# Mutating a minibinder against a Porphyromonas uroporphyrinogen III synthase domain-containing protein

Target sequence: MPQKIKTILVSQPKPTNTKSPYFQLMEETGVEIDFKPLFSITPVSAREFRDQKIEILEHTGVVLNSKTVADHFFKLVKELRIELPEDYKYFCNSEFVATYLQKHITVRKRKVFFPEKNGNVGDLLSLLLKYDKEHFFVPGIDGVKERYSEELAANNIVHTLGVVSKLEYTPVTKEEIEGYDMLIFFSPNGVQSLFHSIPEYEQGDQLIGCLGEGTLKSLKEAKLRVDMPVPNKDFTSINAALDHLVKSTKKKHA

Starting binder: MSILMEFRLKLDIPQKAEALEIYGHMSVKQVYKAFKGKNPDPESEKKFAKELGKFLKDLRNEIESQ

Co-folded model of the target and the binder:
Amino acid sequence: MPQKIKTILVSQPKPTNTKSPYFQLMEETGVEIDFKPLFSITPVSAREFRDQKIEILEHTGVVLNSKTVADHFFKLVKELRIELPEDYKYFCNSEFVATYLQKHITVRKRKVFFPEKNGNVGDLLSLLLKYDKEHFFVPGIDGVKERYSEELAANNIVHTLGVVSKLEYTPVTKEEIEGYDMLIFFSPNGVQSLFHSIPEYEQGDQLIGCLGEGTLKSLKEAKLRVDMPVPNKDFTSINAALDHLVKSTKKKHA
Amino acid sequence: MSILMEFRLKLDIPQKAEALEIYGHMSVKQVYKAFKGKNPDPESEKKFAKELGKFLKDLRNEIESQ
């Protein structure tokens, strides 16, 4: 039962950098790699937001749980022609998002909050609970459960969940998927997308690789065999693991 | 702020996936030279190895969670 790997679906966009290890791997081994994202997270339109009847300016601050949601929130604010007041507050999930924010919009540093590993507040939830008198706007993704709005509700903190992004699955056909010797997933959303398109998907001999522990958990919960989890004991990147796997199967079949 | 964090700030999700594959494939010394333009001494290499480890972990988490 040979497991020669000739064709691989990588569920990411095609690399734009010509020095990407994926191109070198294809050249060195002859393996064919197709790049196809299985989902996207896109901003909602100003019209779609207006239909929610939410007044952003009636809130005292915004919860920025990721860079993507932050981008979509500010894109929306610009499209709605809203000018956020100088006393508006920004509650970021991390120093990274806080730094990103301060480099891309004009805000006062003391209006930007984030959890600090060595500070009084170590995570975003604890930060929001500390500021329990605020009226939070919580931007969310349509199709994805919003954790912080649920926790704020459980603590009776005034907030509004508003959709600023939408999760959209990219359809694939059974014939298309069966054409690959190996599939590589990068997010639980990609696993969900596969089953949304092909509810009867059966792995059989098809190889599956993934990036990250959450993606691995999602695949296992879907009762799939994961042949190449990354990171693992030997490899920390998809390309390092693929290079080894492809070359070792070629030797056995050459 | 580290040079790796400054670099990360400029990338969108597809570019972060590309960066993970490029720099996750390289040794600590190779990445250091790519960003700093010179080879590291042992103390700089040790410090940069920690920074690089965090950088790659943060990229993986961000790609996965989007």
């Amino acid at each position: 039962m040979p497991q020669k790997i000739k064709t691989i679906l990588v569920s990411q966009p095609k690399p734009t950098n010509t020095k990407s290890p994926y191109f070198q791997l294809m050249e060195e081994t002859g393996v064919e790699i197709d790049f196809k994202p299985l989902f996207s997270i896109t901003p909602v339109s100003a019209r779609e937001f207006r239909d929610q009847k939410i007044e952003i300016l009636e809130h005292t601050g915004v919860v920025l749980n990721s860079k993507t949601v932050a981008d979509h929130f500010f894109k929306l604010v610009k499209e709605l022609r809203i000018e956020l007041p100088e006393d508006y507050k920004y509650f970021c999930n991390s120093e990274f998002v806080a730094t990103y924010l301060q480099k891309h919009i004009t805000v006062r540093k003391r209006k930007v909050f984030f959890p600090e590993k060595n500070g009084n507040v170590g995570d975003l939830l604890s930060l929001l609970l500390k500021y329990d008198k605020e009226h939070f706007f919580v931007p969310g993704i349509d199709g994805v459960k919003e954790r912080y709005s649920e926790e704020l509700a459980a603590n009776n903190i005034v907030h509004t969940l508003g959709v600023v992004s939408k999760l959209e699955y990219t359809p694939v056909t059974k014939e298309e998927i069966e054409g690959y010797d190996m599939l590589i997933f990068f997010s639980p959303n990609g696993v969900q997308s596969l089953f949304h398109s092909i509810p009867e998907y059966e792995q059989g001999d098809q190889l599956i690789g993934c990036l990250g522990e959450g993606t691995l958990k999602s695949l296992k919960e879907a009762k799939l065999r994961v042949d190449m989890p990354v990171p693992n004991k030997d490899f920390t990147s998809i390309n390092a693991a693929l290079d080894h796997l492809v070359k070792s199967t070629k030797k056995k079949h050459a | 702020m580290s040079i790796l964090m400054e670099f990360r700030l400029k990338l969108d999700i597809p570019q972060k996936a590309e960066a993970l594959e490029i720099y996750g494939h390289m040794s600590v010394k190779q990445v250091y030279k790519a960003f700093k333009g010179k080879n590291p001494d042992p103390e700089s290499e040790k410090k940069f190895a920690k920074e690089l480890g965090k950088f790659l972990k943060d990229l993986r988490n961000e790609i996965e969670s989007q």

All structures and binding effects here are model predictions, so experiments might show something different.

## Candidate 1: E21W

Grafting E21W onto the starting binder greatly loosens its predicted grip. Binder Glu21 sits against target Pro21 and Tyr22 and hydrogen bonds to the backbone of Ile238 and Asn239. With tryptophan, the binder cannot be placed reliably. A bulky ring is probably a poor substitute for a carboxylate that accepts backbone hydrogen bonds, and the starting design remains the incumbent.

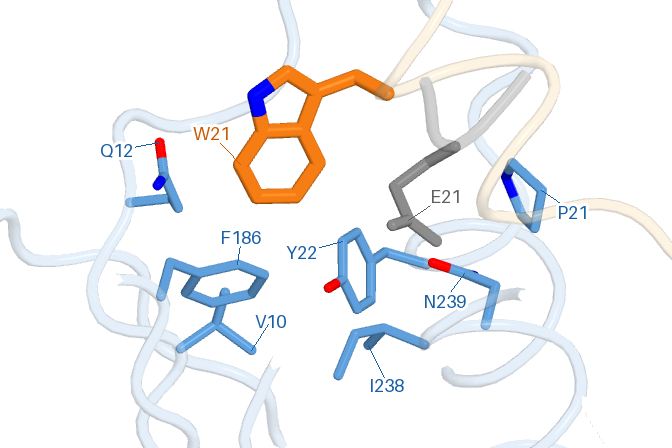
E21W near target Pro21, Tyr22, Ile238 and Asn239, with the old side chain gray, the new one orange and target residues blue. Throughout, dashed lines are the polar contacts of just the one model drawn; the discussion ignores those that don't recur across predictions.

## Candidate 2: R8A/V31A

The computed effect of R8A/V31A on binding is positive, making this the new incumbent. In helix 1, Ala8 touches target Phe96 just as arginine did, while position 31 has no persistent target contact either way. Binder Lys16 and Glu62 now reach Phe96 too. Trimming arginine may make room around the ring, though neither mutation is tested alone.

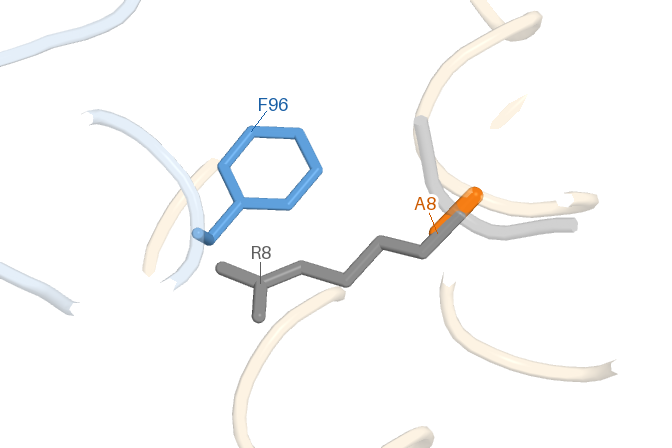
R8A beside target Phe96.

## Candidate 3: L20H

Predicted binding improves after L20H, and the mutation is carried forward. This helix 2 position rests against target Leu211 both before and after. Histidine is flatter and more polar than leucine, but the unchanged contacts do not explain the gain.

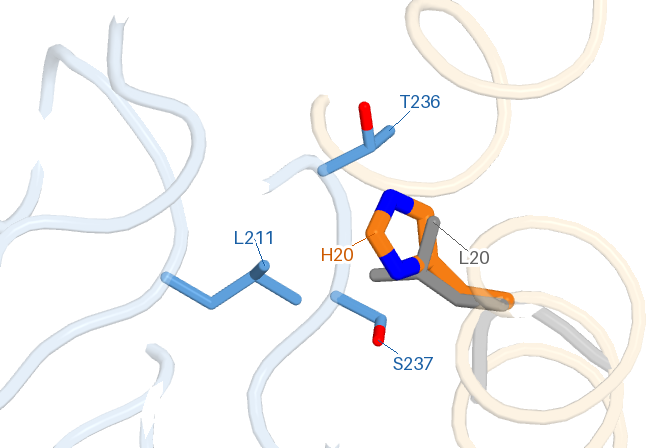
L20H with target Leu211, Thr236 and Ser237.

## Candidate 4: M5R/I63S

M5R/I63S sharply weakens the modelled grip, so the incumbent stays. Binder Met5 lies against target Glu95, Phe96 and Thr99, whereas arginine finds no lasting partner. In helix 4, Ser63 only grazes target Phe186, which isoleucine sat against. The salt bridge from binder Lys54 to target Glu95 also disappears. Both mutations remove nonpolar surface beside an aromatic ring, so either could be responsible.

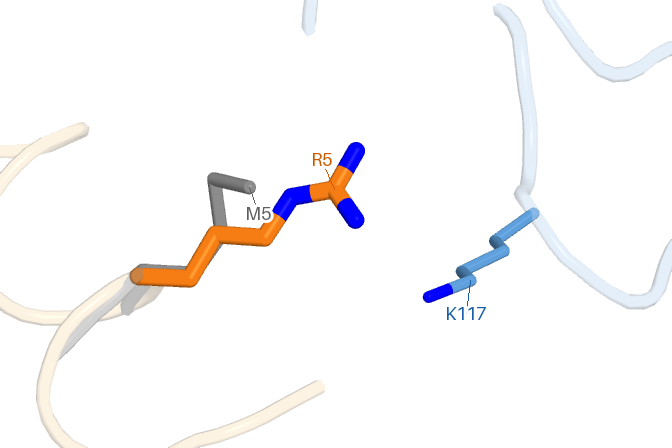
M5R near target Lys117, with the old binder superimposed on the new pose.

## Candidate 5: K16M/D41T

K16M/D41T is expected to improve binding and joins the incumbent. Met16 keeps lysine's contact with target Phe96, while loop position 41 makes no regular target contact. Binder Leu9, His25 and Asp58 pick up target Thr99, Pro21 and Phe96, respectively. An uncharged side chain plausibly suits the ring and nearby target Lys67 better, but D41T may contribute too.

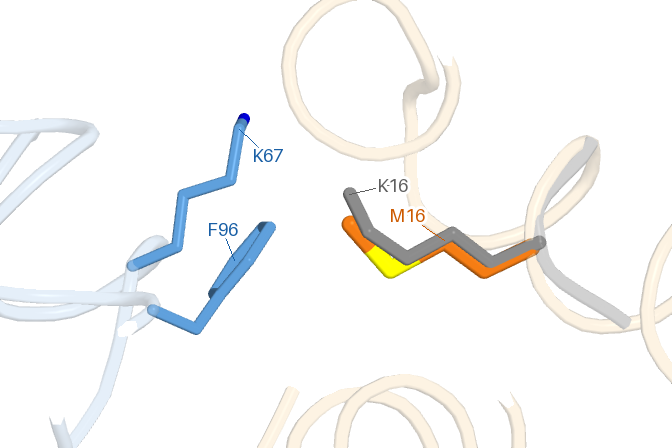
K16M with target Lys67 and Phe96.

## Candidate 6: H20W/E62Q

Adding H20W/E62Q loosens the predicted grip, and the pair is dropped. Trp20 extends beyond target Leu211 to Val230 and Thr236 through Ile238, but binder Glu21 loses target Ser237 and binder His25 loses Ala240. Gln62 preserves glutamate's contact with target Phe96 and its hydrogen bond to the Lys67 backbone. Tryptophan may displace its neighbors, or the lost charge near Lys67 may matter.

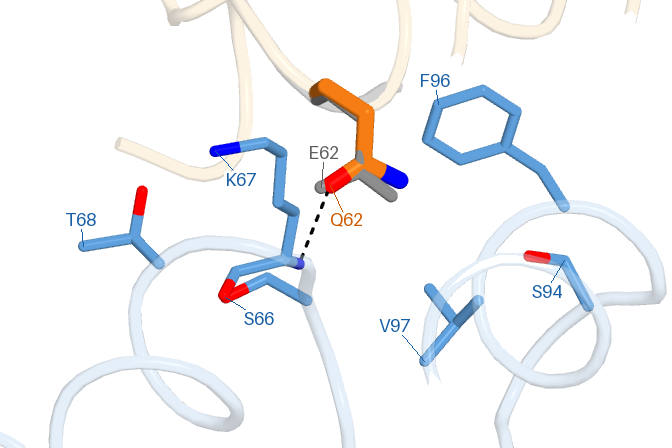
E62Q among target Ser66, Lys67, Thr68 and Phe96.

## Candidate 7: A8M/H20Y

The modelled effect of A8M/H20Y is roughly neutral, leaving the incumbent in place. Met8 touches target Phe96 as alanine does. Tyr20 keeps target Leu211, adds Thr236 and Ser237, and hydrogen bonds to the Thr236 backbone, while binder Ala17 loses target Gln12. Larger residues seem to fit here without a net benefit.

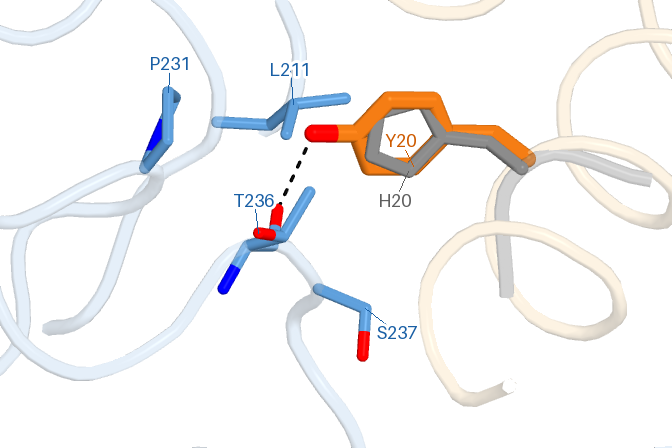
H20Y with target Leu211, Pro231, Thr236 and Ser237.

## Candidate 8: L11F

Computed binding deteriorates badly after L11F, which is discarded. Binder Leu11, in a loop, only brushes target Lys67, and phenylalanine holds no contact. That small change hardly explains the drop. One possibility is that the ring disturbs how the binder's first two helices sit together.

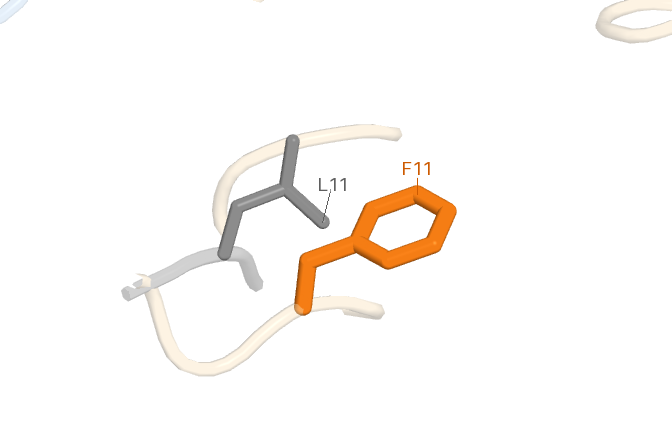
L11F, with no target residue close enough to draw.

## Candidate 9: E62A/I63D

With E62A/I63D, the binder's predicted grip slackens, so the incumbent stands. Ala62 gives up both target Phe96 and the hydrogen bond to the Lys67 backbone. Asp63 trades contact with target Phe186 for a hydrogen bond to Gln12. That bond apparently cannot offset the combined losses, especially as burying a carboxylate is costly.

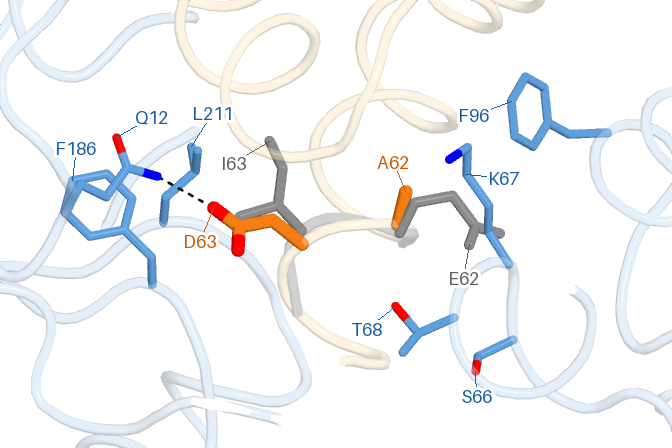
E62A/I63D with target Gln12, Lys67, Phe96 and Phe186.

## Candidate 10: E64D

E64D is expected to leave binding about as is and is not adopted. Like glutamate, Asp64 hydrogen bonds to target Thr215 and the backbone of Gly214 and Thr215. It adds the Glu213 backbone, while its own backbone loses the bond to target Ser187. Either acid seems suited to this helix start, where backbone NH groups are exposed.

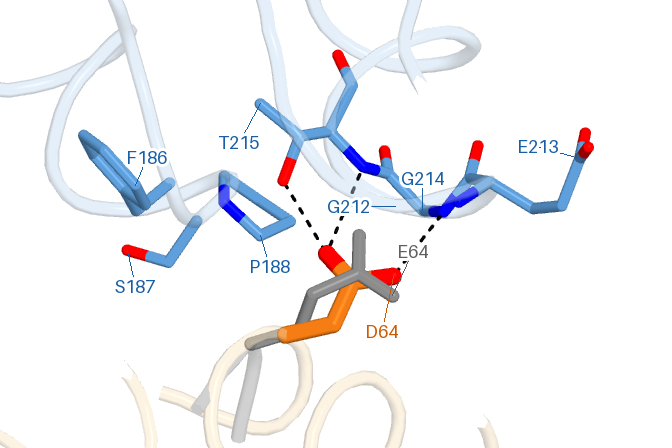
E64D with target Ser187 and Gly212 through Thr215.

## Candidate 11: M16E/E62Y

Introducing M16E/E62Y greatly loosens the computed grip, and neither mutation is kept. Glu16 leaves target Phe96 for a salt bridge with Lys67. Tyr62 retains the old contacts and also leans on target Ser66 and Lys67. Meanwhile, binder Ala8 and Leu9 lose Phe96, and Leu9 loses target Tyr100. Helix 1 seems to pull away from this aromatic patch, though which mutation drives that is unclear.

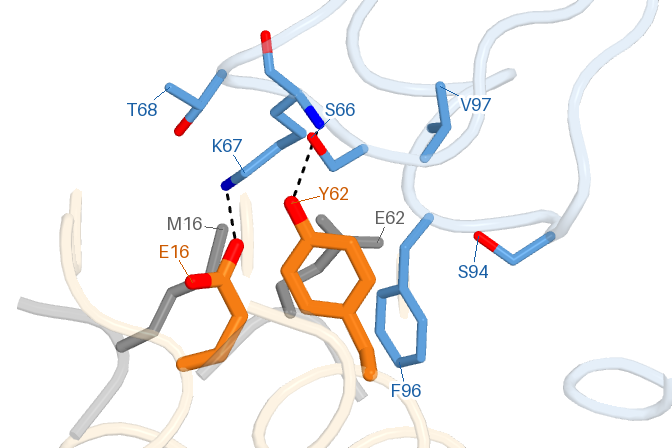
M16E/E62Y with target Ser66, Lys67 and Phe96.

## Candidate 12: E18Q

The predicted effect of E18Q is essentially neutral, so Glu18 stays. Glutamine reproduces the contact with target Pro15 and the hydrogen bonds to Thr16 and Asn17, suggesting that this target loop does not need a charged partner.

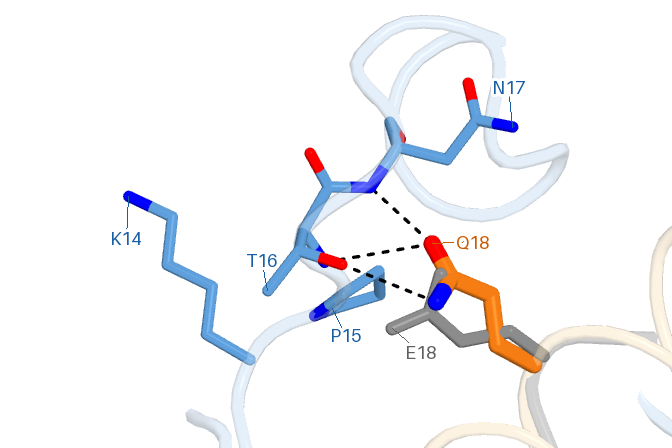
E18Q beside target Lys14 through Asn17.

## Candidate 13: E21Y

Modelled binding declines after E21Y, and the incumbent holds. Tyr21 still contacts target Pro21, Tyr22, Ile238 and Asn239, but glutamate's side-chain hydrogen bonds are gone, leaving its own backbone to bond with Asn239. Together with the larger drop for tryptophan, this suggests that aromatic bulk cannot replace those polar interactions.

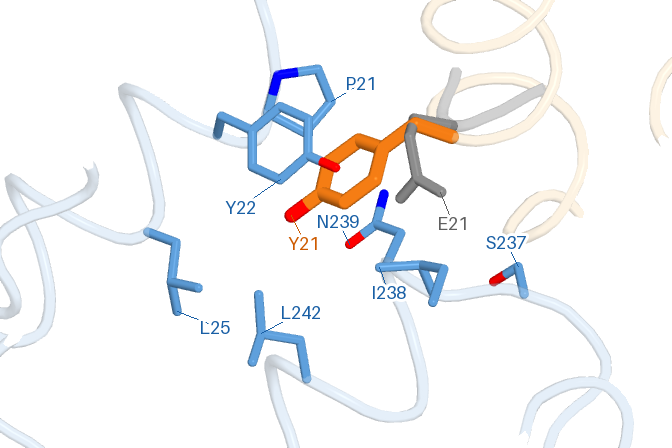
E21Y with target Pro21, Tyr22, Ile238 and Asn239.

## Candidate 14: E18T/S65V

E18T/S65V keeps the predicted grip about where it was and is not carried forward. The shorter Thr18 loses the hydrogen bonds to target Thr16 and Asn17 and only skims that loop. Val65 settles against target Ser66, which serine merely grazed. Either the lost bonds matter little or gains elsewhere compensate.

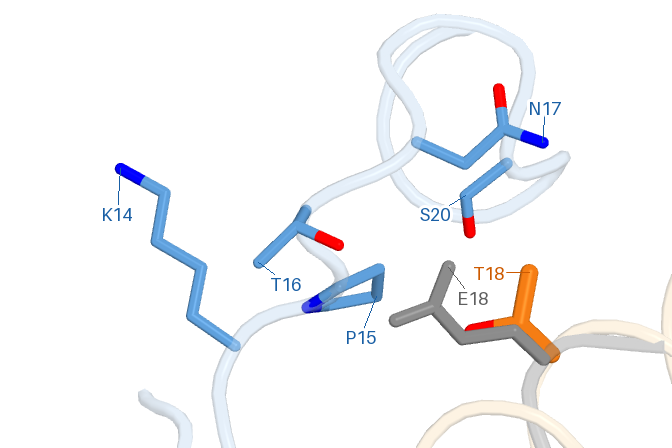
E18T with target Pro15, Thr16, Asn17 and Ser20.

## Candidate 15: S65N

S65N is expected to leave binding much the same, so the incumbent is retained. Binder Ser65 makes only glancing contacts, and asparagine at this position bonds to target Ser66 through its own backbone. The side chain probably contributes little.

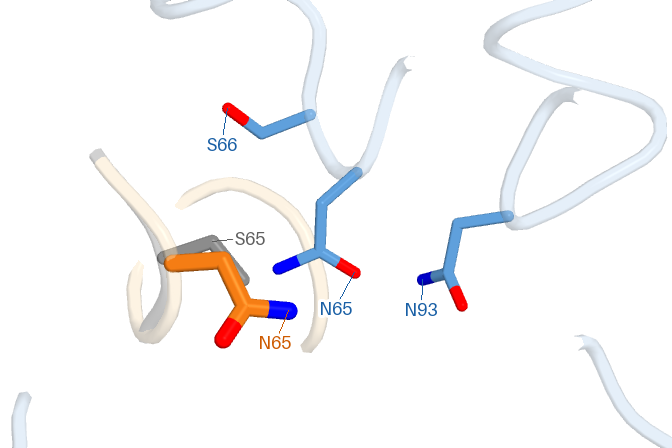
S65N near target Asn65, Ser66 and Asn93.

## Candidate 16: D58T

Applying D58T leaves the computed grip about unchanged, and Asp58 stays. Both residues touch target Phe96 from helix 4, although binder Met5 loses target Thr99. The charge at this position appears dispensable.

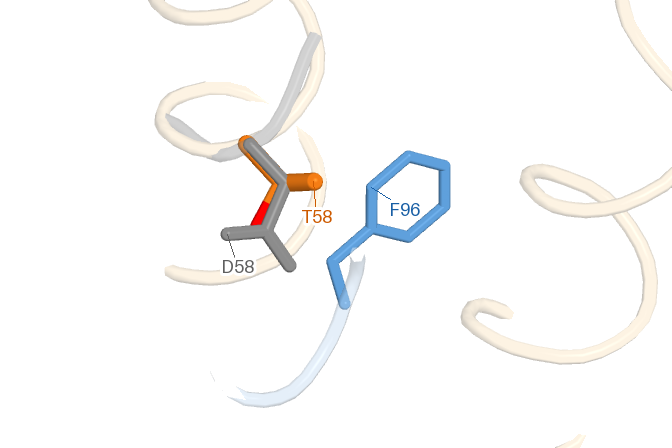
D58T beside target Phe96.

## The resulting design

The best design carries R8A/K16M/L20H/V31A/D41T. It is predicted to bind far better than the starting binder, with a confidently modelled interface.

Final sequence: MSILMEFALKLDIPQMAEAHEIYGHMSVKQAYKAFKGKNPTPESEKKFAKELGKFLKDLRNEIESQ

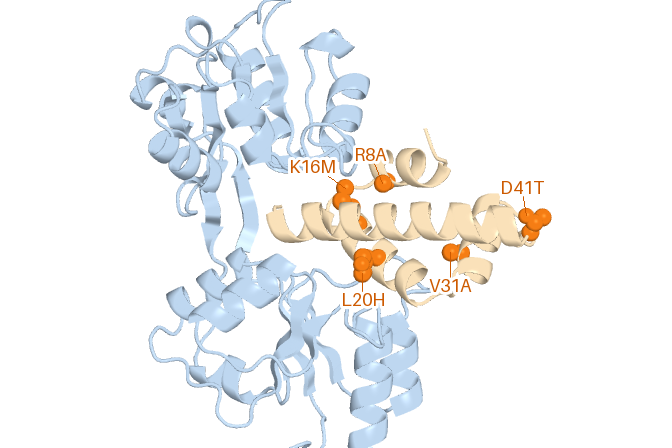
The final complex, with the target pale blue, the binder pale orange and side chains that differ from the start as orange spheres.

## What this target wants

The predictions favor nonpolar cover around target Phe96, supplied by binder Met5, Ala8, Leu9 and Met16, with Ile63 against target Phe186. They also favor Glu62 by the target's Lys67 backbone, although the evidence at 5, 8, 16, 62 and 63 comes only from paired mutations.

At the target's exposed backbone, they favor hydrogen bond acceptors: binder Glu21 at Ile238 and Asn239, and either acid at binder position 64 by Gly214 and Thr215. Histidine is preferred over leucine at binder position 20, while 18, 58 and 65 tolerate the changes tried.

They argue against aromatics at binder position 21, phenylalanine at 11 and, less certainly, tryptophan at 20 or polar replacements for Met5, Met16 and Ile63. A new salt bridge or hydrogen bond brings no predicted gain in candidates that also give up contact with the target's aromatic rings.